Biochemist: Our target is the DUF302 domain-containing protein from Gemmatimonadota bacterium.
Target sequence: MNGISAVLLGLGLWLTPATGDGLVQIRSNATAAATMARVGPALATRGLRLFATVDHAANARAVNLDLRPSTVFIFGNPAVGTLVIQCAATAAIDLPLKLLVWEEKDGSVWVGYNDPEWLARRHEIGECGGVLTGMRRALAELAGEVAGKPAG
Starting binder sequence: MSEPDDRREARELVDRIAEAARSGSGIDPLAILAEFFMSREPTPSSERILAEARRQLLELTRRGEIDLDEAEMESVVRALEASIRRRRAQ

Here is the predicted structure of the unmutated complex.
């Protein structure tokens, strides 16, 4: 991790690149609870609507199983989402967009999301793909804020 | 709505988008464009406003006054044009 000098990483290399499967992951600087608490305000600042959450750890507890913190936040902009689905009906299976906050076995906390470019390719959205990929910067900024990256 | 009203409305919309693009608020400027046209009746006025907004946004972007990806903006505009046409046909 520290094998690359800060100078070589200074061009934004700490932005976690998408894996080959389209999942972008950013390490959080806080506990899972503190990271999750950032999501609502960060969405509100960006005019993004929180539609639902899936608290996998709470669901596990309801059936007497233990699971480390793992929560999906389902959010978006209904006008944008409708526009995308009109272009490619199958996109609805991956919309609204999602942010995952989870804790790994080693105690590290992460924020993850599907790369909008990956989503656009998956559904072969064509000329409408820019609607999703245009959100890439805003989504990276959202996830960074939730992970504790300094604004600005 | 008359063409002068359309130009005024396009300018007001572009001002909101430009403000979002400059302000660091995190609001996606192209989402503002999409919200505006998805929430209104798909009339000939809507098409004129979209065309004018496109022209003004391209101009601002090319002059370096806002940081907007031209290809992404054009993709959103094309999607909105298609959506307006489809909704008018219904």
């Amino acid at each position: 991790m520290n094998g690359i000098s800060a100078v070589l990483l200074g061009l934004g290399l700490w932005l976690t690149p998408a894996t080959g499967d389209g999942l972008v992951q950013i390490r959080s600087n806080a506990t899972a609870a503190a990271t999750m608490a950032r999501v609502g305000p960060a969405l509100a600042t960006r005019g993004l609507r929180l539609f639902a959450t899936v608290d996998h750890a709470a669901n596990a507890r309801a059936v007497n199983l233990d699971l480390r913190p793992s929560t999906v936040f389902i959010f978006g902009n209904p006008a944008v989402g409708t526009l995308v689905i009109q272009c490619a009906a199958t996109a609805a299976i991956d919309l609204p967009l999602k942010l995952l906050v989870w804790e790994e076995k080693d105690g590290s906390v992460w924020v993850g999301y599907n790369d909008p470019e990956w989503l656009a390719r998956r559904h072969e959205i064509g000329e409408c793909g820019g609607v999703l990929t245009g959100m890439r910067r805003a989504l990276a900024e959202l996830a960074g804020e939730v992970a504790g990256k300094p604004a600005g | 709505m008359s063409e002068p009203d359309d130009r005024r409305e396009a300018r007001e919309l572009v001002d909101r988008i430009a403000e979002a693009a400059r302000s660091g608020s995190g609001i996606d400027p192209l989402a503002i464009l999409a919200e505006f046209f998805m929430s209104r009746e798909p009339t000939p006025s809507s098409e004129r406003i979209l065309a004018e907004a496109r022209r003004q946004l391209l101009e601002l972007t090319r002059r370096g006054e806002i940081d907007l990806d031209e290809a992404e903006m054009e993709s959103v505009v094309r999607a909105l044009e298609a959506s307006i046409r489809r909704r008018r046909a219904q």
Every structure and every outcome we discuss is a computer prediction; none has been measured in an assay. The first design is A79N/L80N. Both residues sit on the binder's helix 4, where A79 packs against the target's L83 and C128, and L80 against L83. What happens?

Structural biologist: The pair is predicted to be severely damaging, so the starting design remains the running best. The model no longer settles on a dependable way of docking, which leaves no new contacts to read. A likely reason is that asparagine is polar, and both changes put it against a largely greasy patch.

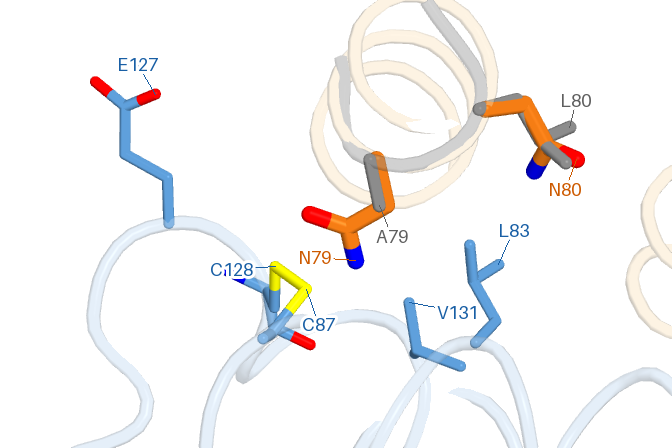
A79N/L80N laid onto the earlier design's pose, near target residues L83, C87, E127, C128 and V131, with old side chains gray, new ones orange and the target's blue. These views use one predicted model apiece and draw its polar contacts as dashes; only those that persist from model to model count as bonds in the text.

Biochemist: Next is M38L/R86E. M38, on helix 2, packs on the target's A79, T82 and L83. R86, near the end of helix 4, packs on the target's Q86 and hydrogen-bonds to it.

Structural biologist: This one is strongly disfavored by the calculation, and neither change is kept. Again there is no reliable docked pose, so the contacts can't explain the result. Leucine is still hydrophobic, while R86E reverses a charge, but the two were made together and can't be judged apart.

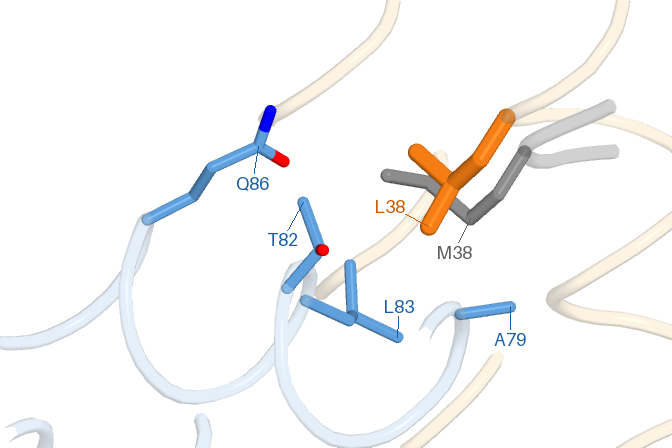
Close-up of M38L beside target residues A79, T82, L83 and Q86.

Biochemist: Then G26Q/L30F. G26 is in the loop before helix 2 and only grazes the target's R46, A138 and E141. L30, at the start of helix 2, has no lasting contact.

Structural biologist: It is predicted to bind more tightly, so both changes carry forward. Q26 now hydrogen-bonds to the target's T45 and E145 and packs on T45 and R46, whereas F30 makes only slight contact with R137. Glycine has no side chain to offer, so the new polar contacts at 26 may be what helps, though the pair doesn't prove it.

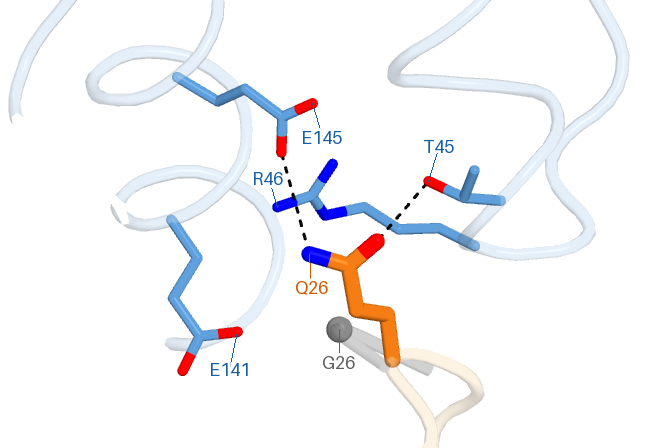
Close-up of G26Q with target residues T45, R46, E141 and E145.

Biochemist: On that running best, consider D28N/A34I. D28, in the same loop, lightly touches the target's G134 and R137. A34, on helix 2, lightly touches A79, V80 and L83.

Structural biologist: The calculation favors it, and both changes join the running best. N28 hydrogen-bonds to the backbone of the target's G134 and packs on A138. I34 packs on V80 and V131. Isoleucine offers more hydrophobic surface than alanine, which plausibly suits those neighbors, but the benefit can't be divided between the two positions.

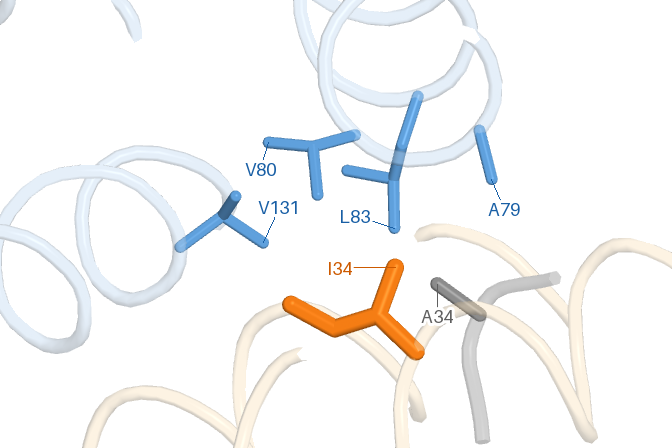
Close-up of A34I among target residues A79, V80, L83 and V131.

Biochemist: Now R78E/R86K, both on helix 4. In the running best, R78 lies close to the target's E127 with little real contact, and R86 packs on C87.

Structural biologist: That is expected to hurt, so R78 and R86 stay. E78 loses its touch with the target, while K86 gains a hydrogen bond to the backbone of the target's Q86. One reasonable inference is that a negative side chain at 78 is poorly placed near the negative E127.

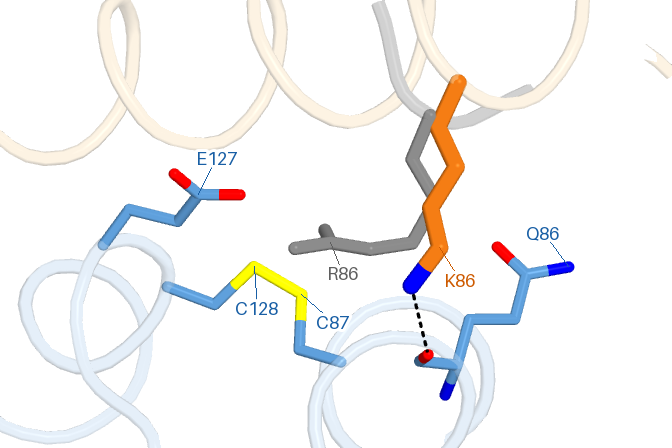
Close-up of R86K near target residues Q86, C87, E127 and C128.

Biochemist: What about M38Y/E72H? M38 still packs on the target's A79, T82 and L83. E72, on helix 4, makes slight contact with T133 and R137.

Structural biologist: It is predicted to bind much more weakly, and the running best is unchanged. Y38 keeps T82 and L83 and adds a hydrogen bond to the target's Q86, but it gives up A79. H72 packs on G130 and G134. These contacts don't account for so large a loss, although removing the negative charge at 72, close to the positive R137, may contribute.

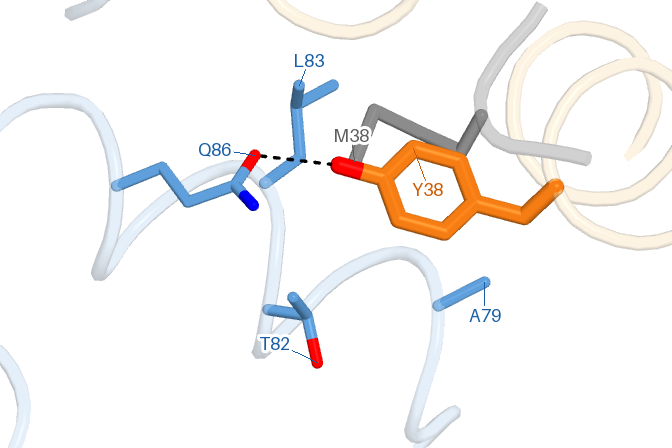
Close-up of M38Y with target residues A79, T82, L83 and Q86.

Biochemist: Position 72 comes up again in I27T/E72K. I27, in the loop before helix 2, packs on the target's R46, and E72 is as before.

Structural biologist: Binding is predicted to be impaired, so neither change is adopted. The whole pose shifts. T27 has no steady partner, while K72 forms a salt bridge with the target's E117, packs on G130 and T133, and hydrogen-bonds to the backbone of T133. Those gains evidently don't make up for the rest. The smaller, more polar threonine giving up its hold on R46 is one possible cause.

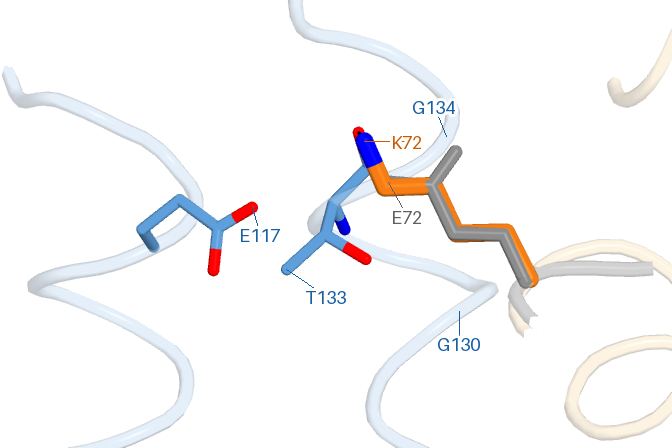
Close-up of E72K near target residues E117, G130, T133 and G134, with the old binder laid onto the new pose.

Biochemist: Q26G/N28D returns two loop positions to their starting residues. In the running best, Q26 hydrogen-bonds to the target's T45 and E145 and packs on T45 and R46; N28 hydrogen-bonds to the backbone of G134 and packs on A138.

Structural biologist: It is predicted to be tolerated, with essentially no change, so the running best keeps Q26 and N28. G26 only skims T45 and R46, while D28 forms a salt bridge with the target's R137. That attraction between opposite charges may offset the lost contacts. It also means that neither Q26 nor N28 is shown to be essential.

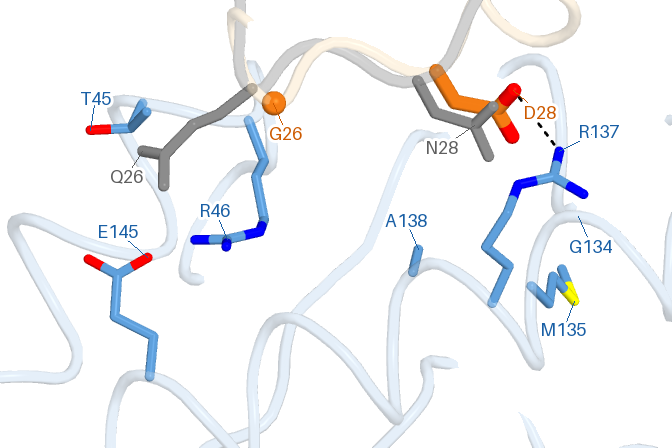
Close-up of Q26G/N28D with target residues T45, R46, G134, M135, R137, A138 and E145.

Biochemist: And Q26H/S75T? Q26 has the contacts just described. S75, on helix 4, packs on the target's G130 and T133.

Structural biologist: It is disfavored by the calculation and goes no further. H26 still packs on T45 and R46 and hydrogen-bonds to R46, but its bonds to T45 and E145 are gone. T75 keeps G130 and loses T133. Elsewhere, N28 lets go of G134 and A138. Several contacts move at once, so no single cause stands out.

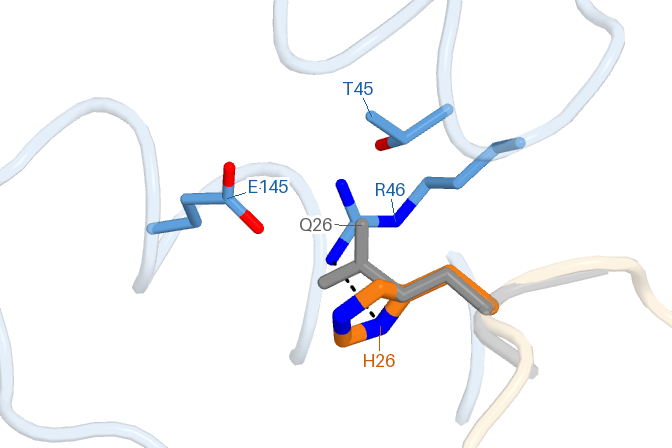
Close-up of Q26H beside target residues T45, R46 and E145.

Biochemist: Consider F30L/A82K. F30 now packs on the target's G134, and A82, on helix 4, packs on E127.

Structural biologist: The prediction is close to neutral, so the running best stands with F30 and A82. L30 has no steady contact. K82 forms a salt bridge with the target's E127, as expected for opposite charges. Perhaps one change offsets the other, or perhaps neither matters much.

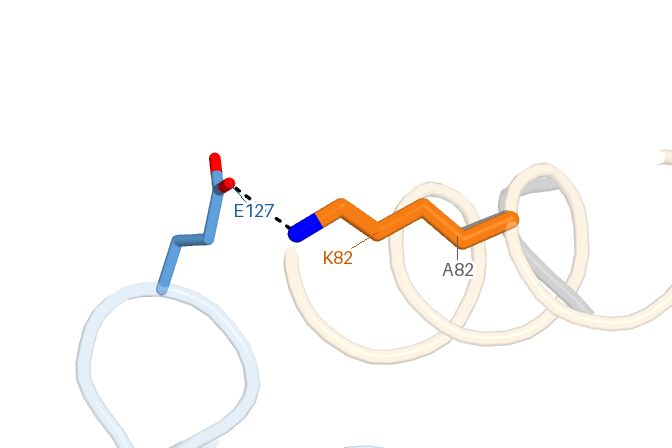
Close-up of A82K near target residue E127, with the old binder laid onto the new pose.

Biochemist: E35W/E72R is next. E35, on helix 2, hydrogen-bonds to the target's N77 and packs on N77 and A79. E72 still makes only slight contact with T133 and R137.

Structural biologist: It is predicted to be highly damaging, so both glutamates remain. No trustworthy pose emerges, and there are no new contacts to compare. Tryptophan is far bulkier than glutamate and lacks its charge, and R72 would place positive charge near the positive R137. Either could be at fault.

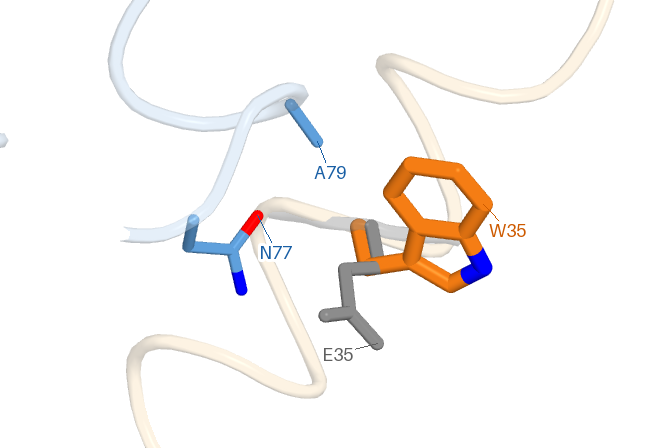
E35W laid onto the earlier design's pose, with target residues N77 and A79.

Biochemist: How does Q26Y/L80V do? Q26 has its bonds to the target's T45 and E145, and L80 lies lightly against L83.

Structural biologist: It is expected to hurt badly, and the running best is kept. Y26 still packs on T45 and R46 but makes neither hydrogen bond. V80 touches L83 about as lightly as leucine did. The lost polar contacts at 26 may matter, yet they hardly explain a drop this large.

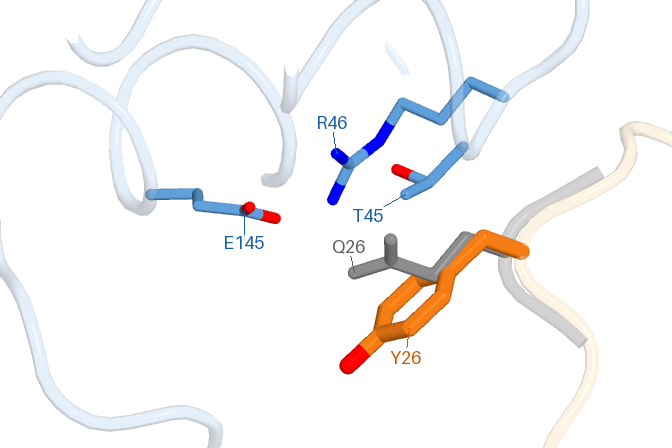
Close-up of Q26Y with target residues T45, R46 and E145.

Biochemist: Then I27P/E35L, where I27 packs on the target's R46 and E35 bonds to N77 while packing on N77 and A79.

Structural biologist: Much weaker binding is predicted, so I27 and E35 stay. P27 still packs on R46, but L35 loses N77 and only brushes A79. Leucine can't replace glutamate's hydrogen bond to the polar N77, which is a likely part of the problem. Q26 also loses its bonds to T45 and E145.

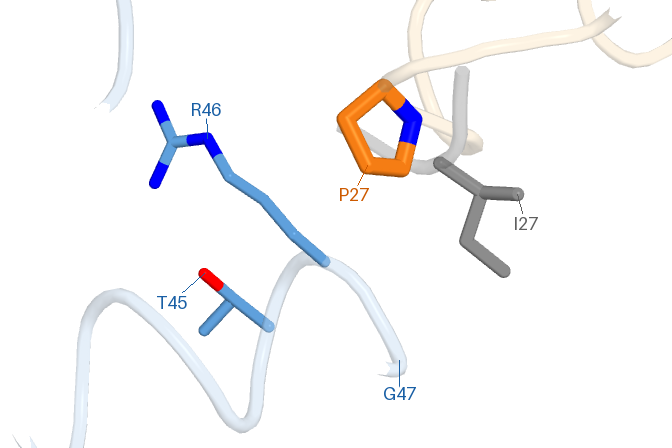
Close-up of I27P near target residues T45, R46 and G47.

Biochemist: Now V76I/A82R, both on helix 4. V76 lightly touches the target's G130 and G134, and A82 packs on E127.

Structural biologist: This is predicted to improve binding, and both changes enter the running best. I76 packs on G130 and V131, and R82 forms a salt bridge with E127. Extra hydrophobic surface at 76 and a positive charge facing a negative one at 82 both make sense, but their shares can't be separated.

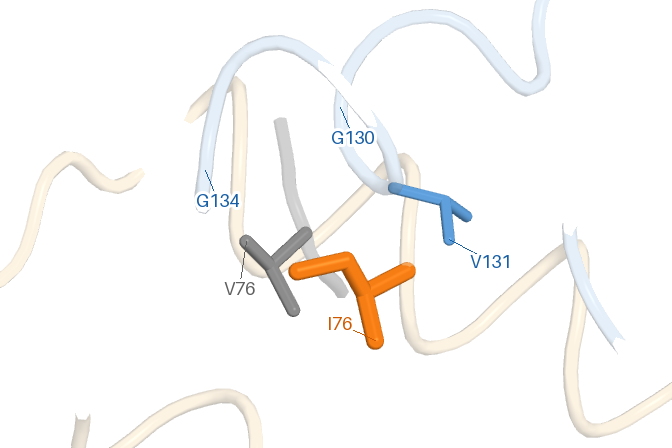
Close-up of V76I with target residues G130, V131 and G134.

Biochemist: With R82 in place, what does R82D/R86M do? R82 has its salt bridge to the target's E127, and R86 lies lightly against Q86.

Structural biologist: It is predicted to bind more weakly, so both arginines are retained. D82 has no steady contact, while M86 packs on Q86. Aspartate shares E127's negative charge, so the lost salt bridge is a sensible suspect.

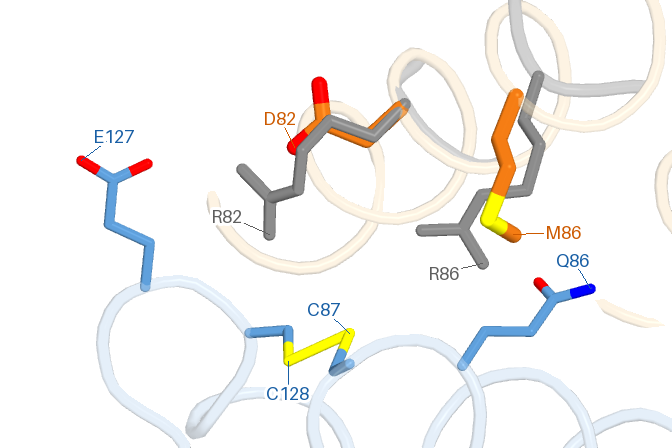
Close-up of R82D/R86M near target residues Q86, C87, E127 and C128.

Biochemist: And A79L/L80H, where A79 and L80 both pack on the target's L83?

Structural biologist: It is strongly disfavored by the calculation, and neither change is taken up. The docked pose becomes unreliable. A bulkier residue at 79 and a more polar one at 80 could each upset this patch, but the pair can't say which does.

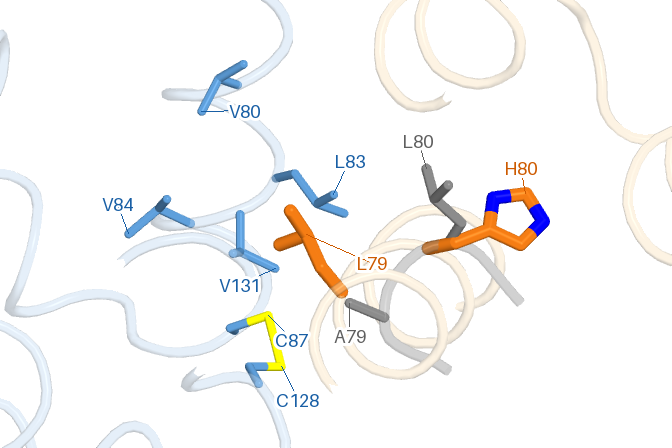
A79L/L80H laid onto the earlier design's pose, near target residues V80, L83, V84, C87, C128 and V131.

Biochemist: So which design comes out best overall?

Structural biologist: The one completed by V76I/A82R, which also carries G26Q, L30F, D28N and A34I. It is predicted to bind far more tightly than the starting design.
Final binder sequence: MSEPDDRREARELVDRIAEAARSGSQINPFAILIEFFMSREPTPSSERILAEARRQLLELTRRGEIDLDEAEMESIVRALERSIRRRRAQ

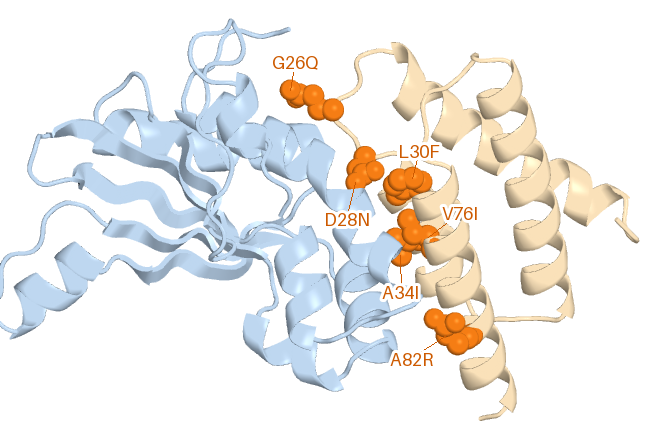
The whole final complex, with the target pale blue, the binder pale orange, and the side chains that differ from the start shown as orange spheres.

Biochemist: What does this target want from a binder?

Structural biologist: The predictions favor a hydrophobic core from helices 2 and 4. I34, M38, A79 and L80 meet the target's A79, V80, T82 and L83, while I76 packs on G130 and V131. Keep 79 small and 80 greasy, and leave M38 alone, since leucine and tyrosine there both appeared in designs that fared much worse.

Around that core, charge and polarity matter. E35 suits N77, and E72 is best left acidic near R137: histidine, lysine and arginine all appeared in losing pairs. Position 82 favors a positive side chain facing E127, and acidic residues at 78 or 82 are best avoided. Keep R86 and S75 too, though their replacements were never tested alone.

In the loop, I27 is worth keeping against R46. Q26 and N28 make good polar contacts, but glycine and aspartate together do about as well. Histidine or tyrosine at 26 looks riskier. F30 is the least certain, because leucine was tolerated alongside A82K. Nearly all of this rests on paired changes, so treat each position's role as a lead to test one change at a time.